# Residue-level determinants of predicted binding to a YopT-type peptidase domain

The target is a Peptidase C58 YopT-type domain-containing protein from Gammaproteobacteria, a family of cysteine proteases. The binder is a minibinder of 63 residues built from three helices. All structures here come from modelling, and every statement about binding is likewise a prediction derived from a modelled interface, not a laboratory measurement.

Target sequence: MSIRALAEEHGGKRTNKFNQSKGLSQNWRHLIPESQGGVCGGLSLMWLSSRKSGLTQNVFEKRYAEPLFKYAERASQLGANNCLGGHQGIDNVANTLGLNKGSAKVTVSNTGMPKWIVKGPSKYVFIAVNGHAVAAEISGKVVNFFDPNYGQFKFPDTLKFVLFMQDYLTITNQTAAFLKFYR

Starting binder sequence: MKYTKKEQIEILAEMFLEMLKEFHKEGATLKEIKEITKMFFQKPGELTRKRKKVLEKFLKENA

The site on the target centres on a helix that presents P67, L68, Y71, A75 and L78, a largely nonpolar ridge with K70 and R74 at its edges. To one side lie the loop residues L55, Q57, V59, K62 and R63, with Y64 and E66 close by. To the other lies a more polar patch formed by N95, T96, L97, G98, L99 and N100. In the starting model, helix 1 of the binder lies along the ridge, helix 2 reaches the L55 to Y64 region, and the loop after helix 2 approaches the polar patch. Each trial below modifies the incumbent, the best design so far.

## 1. Trial 1: F23M and Q42K

The first trial combines two mutations. Binder F23, on helix 1, packs against target Y64, P67 and L68. Binder Q42, in the loop after helix 2, hydrogen-bonds to S49 and S53 and rests against K52. Predicted binding of the target by this binder deteriorates sharply after the double change, and the starting design remains the incumbent. In the model, M23 keeps Y64 and P67 but loses L68, while K42 makes only slight contact with S53. A likely contributor is charge, since K42 places a positive side chain near target K52, but the trial cannot separate this from the loss of the aromatic ring at position 23.

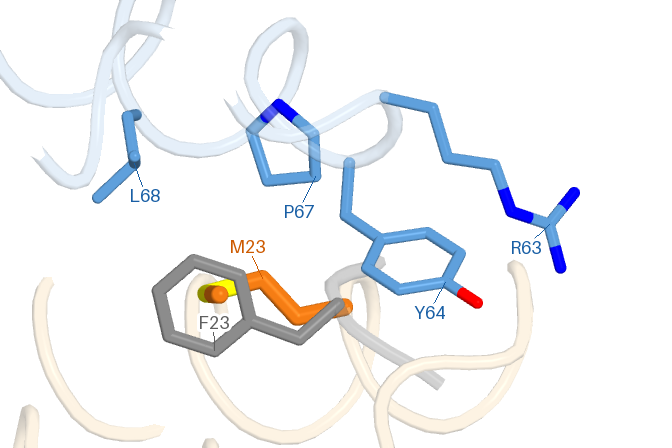
Close-up of F23M, with the old side chain in gray, the new one in orange and target residues R63, Y64, P67 and L68 in blue. The close-ups each come from a single predicted structure, whose polar contacts are dashed; some don't hold up in repeat predictions, and the text doesn't count them.

## 2. Trial 2: E22P and A28V

Both mutations fall at the end of the binder that faces Y64 and P67. E22, within helix 1, packs on target P67 and forms a salt bridge with K70. A28, in the loop between helices 1 and 2, sits against R63. The E22P, A28V variant probably binds far less strongly, and the incumbent is unchanged. The model offers no trustworthy placement of the variant on the target, so its contacts cannot be read. Proline lacks the backbone hydrogen that helices rely on, so disruption of helix 1 is a plausible cause, though A28V is not tested separately.

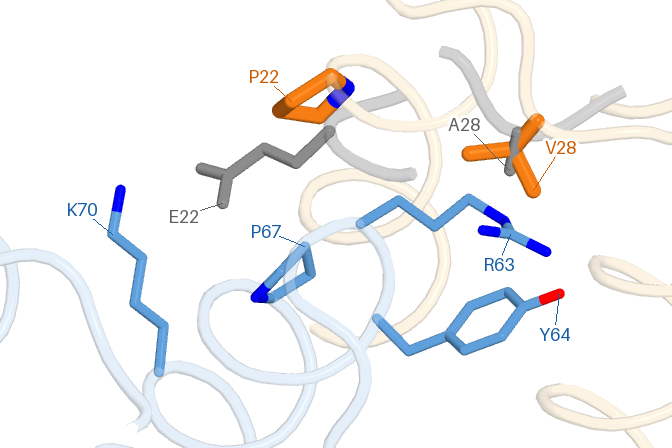
Close-up of E22P and A28V, with the variant laid onto the earlier design's pose and target residues R63, Y64, P67 and K70 drawn.

## 3. Trial 3: E35D

Binder E35 lies on helix 2 and packs on target Q57. The mutation to aspartate keeps the negative charge but shortens the side chain by one carbon. With E35D introduced, the predicted affinity of the binder for the target falls steeply, and the incumbent stays in place. D35 only grazes L55 and Q57, and the nearby backbone hydrogen bond from binder E32 to Q57 disappears as well. The shorter reach of aspartate probably weakens the hold on Q57 in this version of the binder.

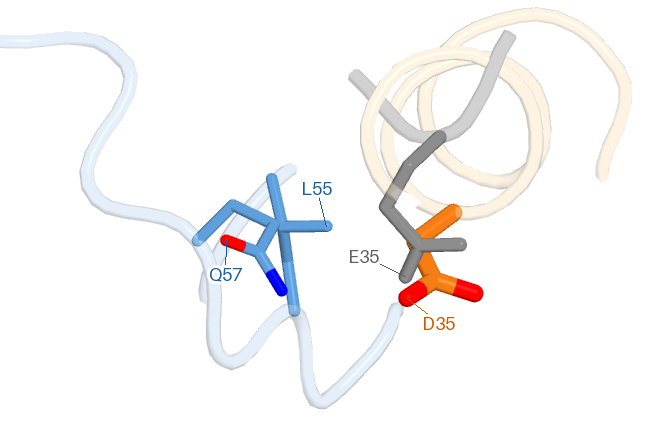
Close-up of E35D, with target residues L55 and Q57 drawn.

## 4. Trial 4: L12N

Binder L12 faces the target from helix 1, packing on A75, L78 and T96. L12N replaces this greasy side chain with a polar one of similar size. Benchmarked against the incumbent, the L12N variant ranks higher for predicted binding and becomes the new incumbent, so N12 is carried forward. The new side chain gives up the three packing contacts and hydrogen-bonds to target Y71 instead. A plausible reading is that a polar partner for the tyrosine is worth more here than further nonpolar packing.

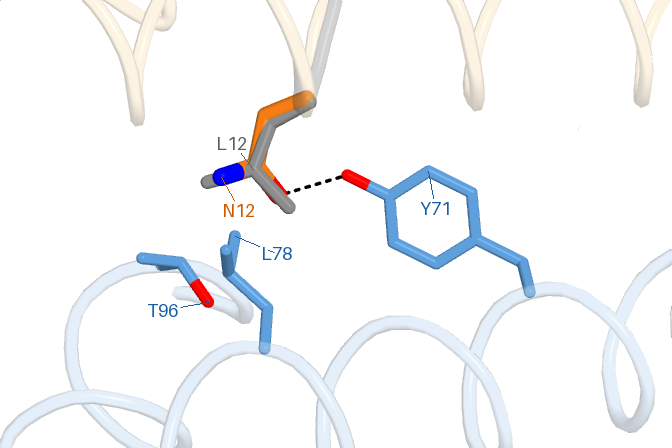
Close-up of L12N, with the old binder laid onto the new pose and target residues Y71, L78 and T96 drawn.

## 5. Trial 5: N12Y and F23A

This trial changes two helix 1 positions. Binder N12 now hydrogen-bonds to target Y71, and F23 still packs on Y64, P67 and L68. Consider N12Y together with F23A: relative to the incumbent, the predicted affinity is lowered, and neither mutation is retained. Y12 packs on A75, L78 and T96 and hydrogen-bonds to N92, but the bond to Y71 is gone. A23 touches only P67. Alanine is too small to fill the space of a phenylalanine, which may account for part of the loss; the share due to N12Y remains unknown.

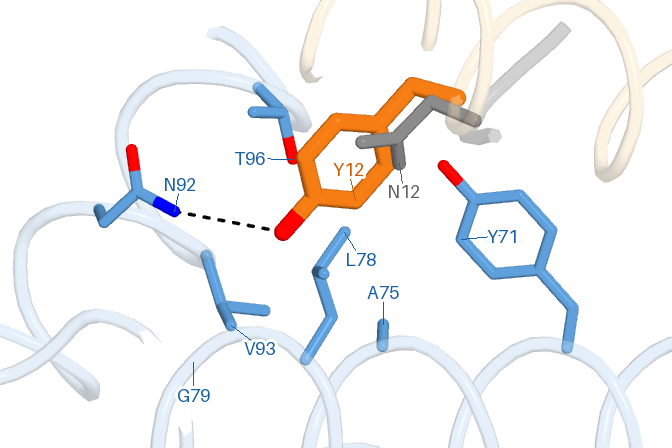
Close-up of N12Y, with target residues Y71, A75, L78, G79, N92, V93 and T96 drawn.

## 6. Trial 6: F40E

Binder F40, on helix 2, packs on target L68, Y71 and L97, bridging the central ridge and the neighbouring patch. The mutation puts a negatively charged side chain in its place. F40E is, by prediction, a much worse binder, and the incumbent is kept. The model no longer places the variant reliably, so no new contacts can be described. The likely reason is that a charged group is poorly suited to a pocket lined by leucines and a tyrosine.

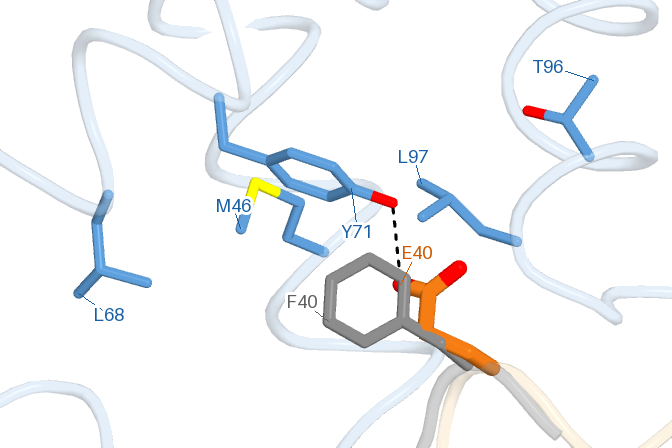
Close-up of F40E, with target residues M46, L68, Y71, T96 and L97 drawn.

## 7. Trial 7: R51L

Binder R51, on helix 3, hydrogen-bonds to target Y71 and to the backbone of T96. Leucine can make neither bond through its side chain. Even so, predicted binding improves after R51L, and the variant becomes the incumbent, now carrying N12 and L51. L51 itself makes only marginal contact with Y71. Elsewhere, binder K43 gains a hydrogen bond to the backbone of L99 and packs on N100. These gains may offset the lost bonds, but the contacts at position 51 do not themselves explain the improvement.

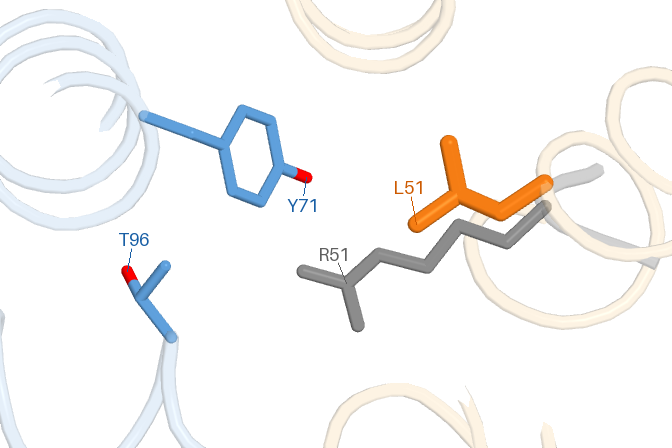
Close-up of R51L, with target residues Y71 and T96 drawn.

## 8. Trial 8: E35A

Position 35 returns, this time with alanine. In the incumbent, binder E35 packs on target L55 and Q57. The E35A variant probably binds far less strongly, so E35 stays. A35 has little more than a glancing contact with L55 and none with Q57, and K43 loses its contacts with L99 and N100. Alanine removes both the length and the charge of glutamate, and the loss of either could contribute.

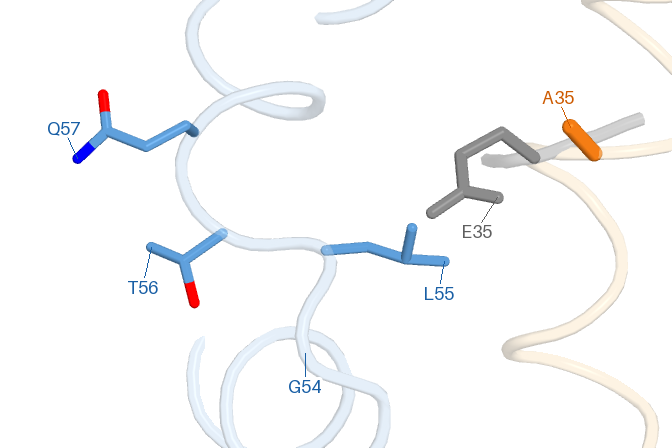
Close-up of E35A, with target residues G54, L55, T56 and Q57 drawn.

## 9. Trial 9: I36L

Binder I36, on helix 2, packs on target L55, V59, Y64 and L68. Leucine has the same number of atoms and is similarly nonpolar, but it branches at a different point. With I36L introduced, the predicted affinity falls by a large margin, and I36 is kept. L36 retains only Y64 among the packing partners, although its backbone gains a hydrogen bond to Q57. The result suggests that side-chain shape, and not only greasiness, matters at this position.

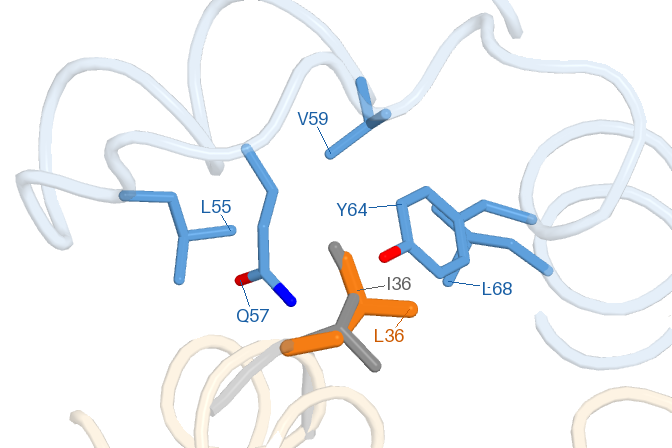
Close-up of I36L, with target residues L55, Q57, V59, Y64 and L68 drawn.

## 10. Trial 10: Q8A and E26R

Two helix 1 positions change together. Binder Q8 packs on target L78, and E26 packs on R63. Benchmarked against the incumbent, the Q8A, E26R variant ranks higher for predicted binding and replaces it, so both mutations are carried forward. A8 still packs on L78. R26 forms a salt bridge with target E66, hydrogen-bonds to the backbone of K62 and packs on R63 and P67. The opposite charges of R26 and E66 offer a natural explanation, although the contribution of Q8A is not isolated.

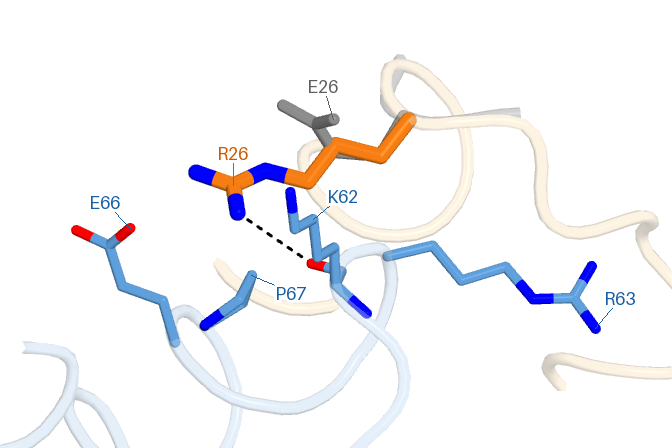
Close-up of E26R, with target residues K62, R63, E66 and P67 drawn.

## 11. Trial 11: K43H

Binder K43, in the loop after helix 2, hydrogen-bonds to target N95 and to the backbone of L99, and packs on G98 and N100. Consider K43H: relative to the incumbent, the predicted affinity is greatly lowered, and K43 is retained. H43 nevertheless packs on N95, G98 and N100 and hydrogen-bonds to N100 and the backbones of G98 and L99. These local contacts do not explain the drop. Helix 2 does lose contacts with Q57 and V59, which may be part of the answer.

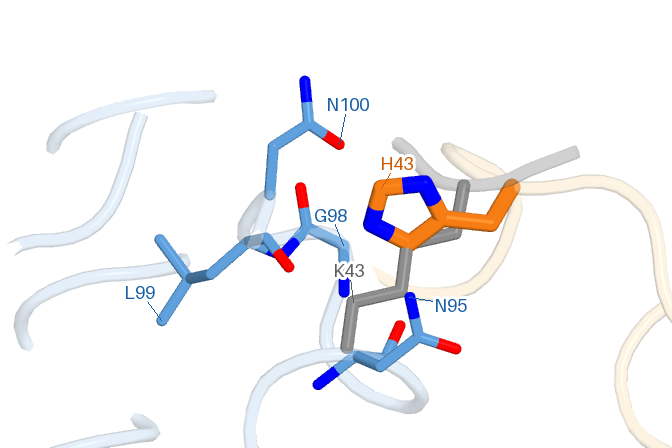
Close-up of K43H, with target residues N95, G98, L99 and N100 drawn.

## 12. Trial 12: N12H and K43R

Binder N12 hydrogen-bonds to target Y71 and packs on Y71 and L78, while K43 makes the contacts described in the previous trial. N12H with K43R is, by prediction, a worse binder, and the incumbent stands. H12 keeps the bond to Y71 and adds A75 to its packing. R43 keeps its positive charge and bonds to N100 and the backbone of N95, but loses the bond to L99. The contacts look no poorer overall, so they leave the result unexplained, and neither mutation can be singled out.

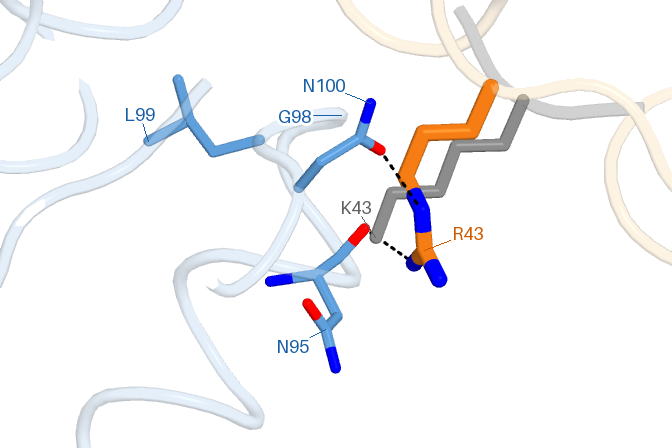
Close-up of K43R, with target residues N95, G98, L99 and N100 drawn.

## 13. Trial 13: M1K

Binder M1, at the start of the chain, makes only faint contact with target A80. Predicted binding remains comparable after M1K, and the incumbent is kept. K1 brushes N82 instead. Binder E35 exchanges its packing on Q57 for hydrogen bonds to Q57 and the backbone of T56. A position this peripheral probably has little influence, whatever its charge.

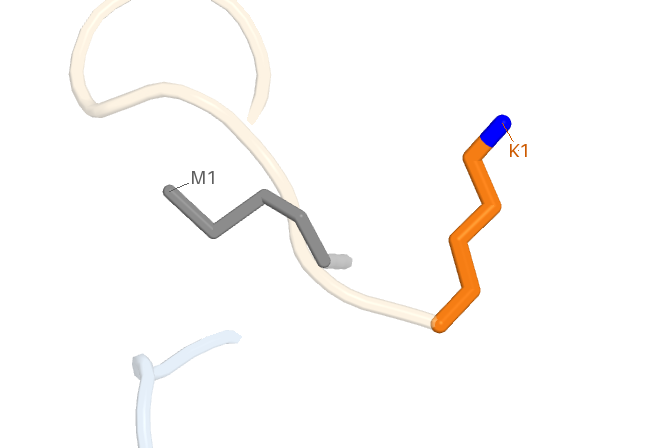
Close-up of M1K, with the old binder laid onto the new pose and no target residue close enough to be drawn.

## 14. Trial 14: K2L

Binder K2, next along the chain, lightly touches target N82. The K2L variant probably binds about as strongly as the incumbent, which is not replaced. L2 has slight contact with A80, N81 and N82. Exchanging a charged side chain for a nonpolar one appears to matter little where neither is held closely by the target.

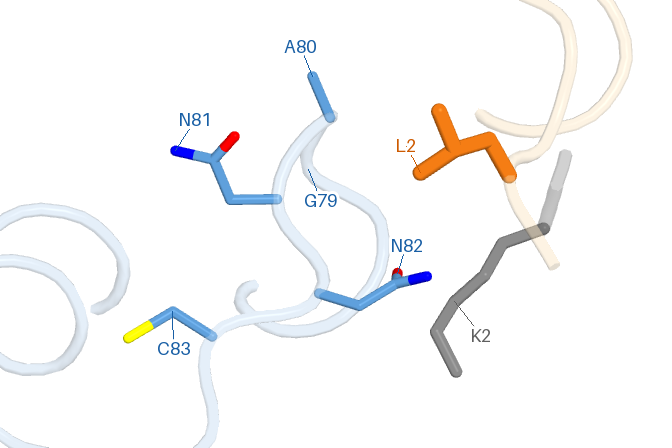
Close-up of K2L, with target residues G79, A80, N81, N82 and C83 drawn.

## 15. Trial 15: E35D

The mutation of trial 3 is repeated in the current incumbent, where binder E35 packs on target L55 and Q57. With E35D introduced, the predicted affinity this time holds roughly steady, and the incumbent is unchanged. D35 hydrogen-bonds to Q57, a contact absent in the earlier attempt. Retaining a negatively charged group that reaches Q57 may be what makes the shorter side chain tolerable in this background.

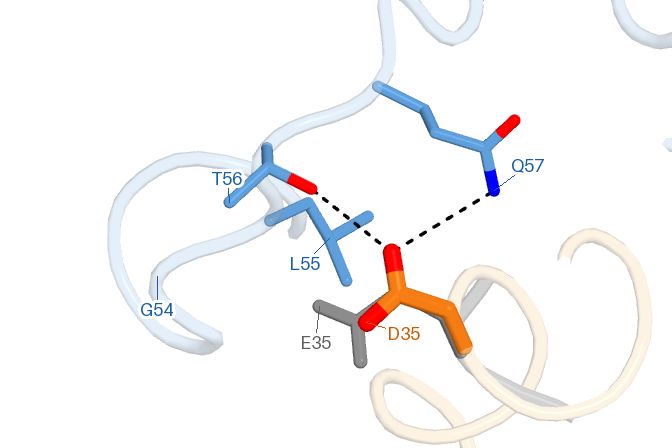
Close-up of E35D, with target residues G54, L55, T56 and Q57 drawn.

## The final design

The overall best is the variant from trial 10, which carries Q8A, L12N, E26R and R51L. It is predicted to bind far better than the starting design, and its modelled interface is confident.

Final binder sequence: MKYTKKEAIEINAEMFLEMLKEFHKRGATLKEIKEITKMFFQKPGELTRKLKKVLEKFLKENA

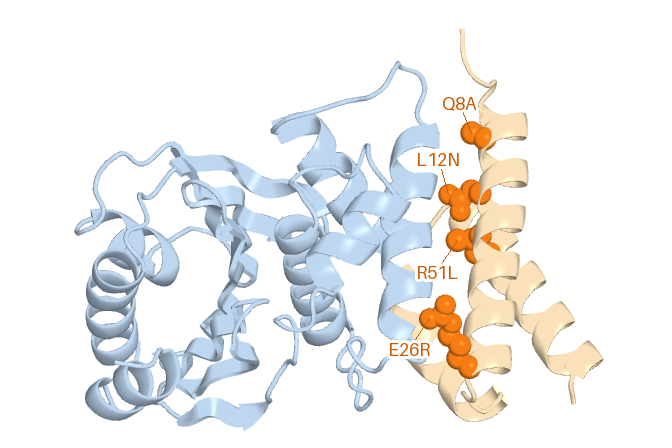
The whole final complex, with the target in pale blue, the binder in pale orange and the side chains that differ from the start shown as orange spheres.

## What this target wants from a binder

The predictions favor a nonpolar core opposite P67, L68, Y71 and L97. Binder F40 needs to stay nonpolar, since glutamate there is strongly disfavored. F23 is probably best left aromatic, although its smaller replacements were tried only beside other mutations. I36 calls for its own branched shape against V59 and Y64, as even leucine costs a great deal. Y3, I11, M15 and M19 line the same ridge but remain untested.

Polar groups pay where they meet a matching partner. Asparagine at position 12, facing Y71, is favored over leucine; tyrosine and histidine appeared only in losing pairs. At position 26, arginine suits the neighbouring E66, with the caveat that Q8A arrived with it. Position 35 needs a side chain that reaches Q57: glutamate is safest, aspartate depends on the background, and alanine is poor. Lysine at position 43 is preferred to histidine, while arginine remains unresolved.

Proline within helix 1 is best avoided, as is lysine at position 42 near K52, though both cautions rest on paired mutations. At position 51, leucine is favored over arginine despite its sparse contacts. Positions 1 and 2 tolerate change and offer little to gain.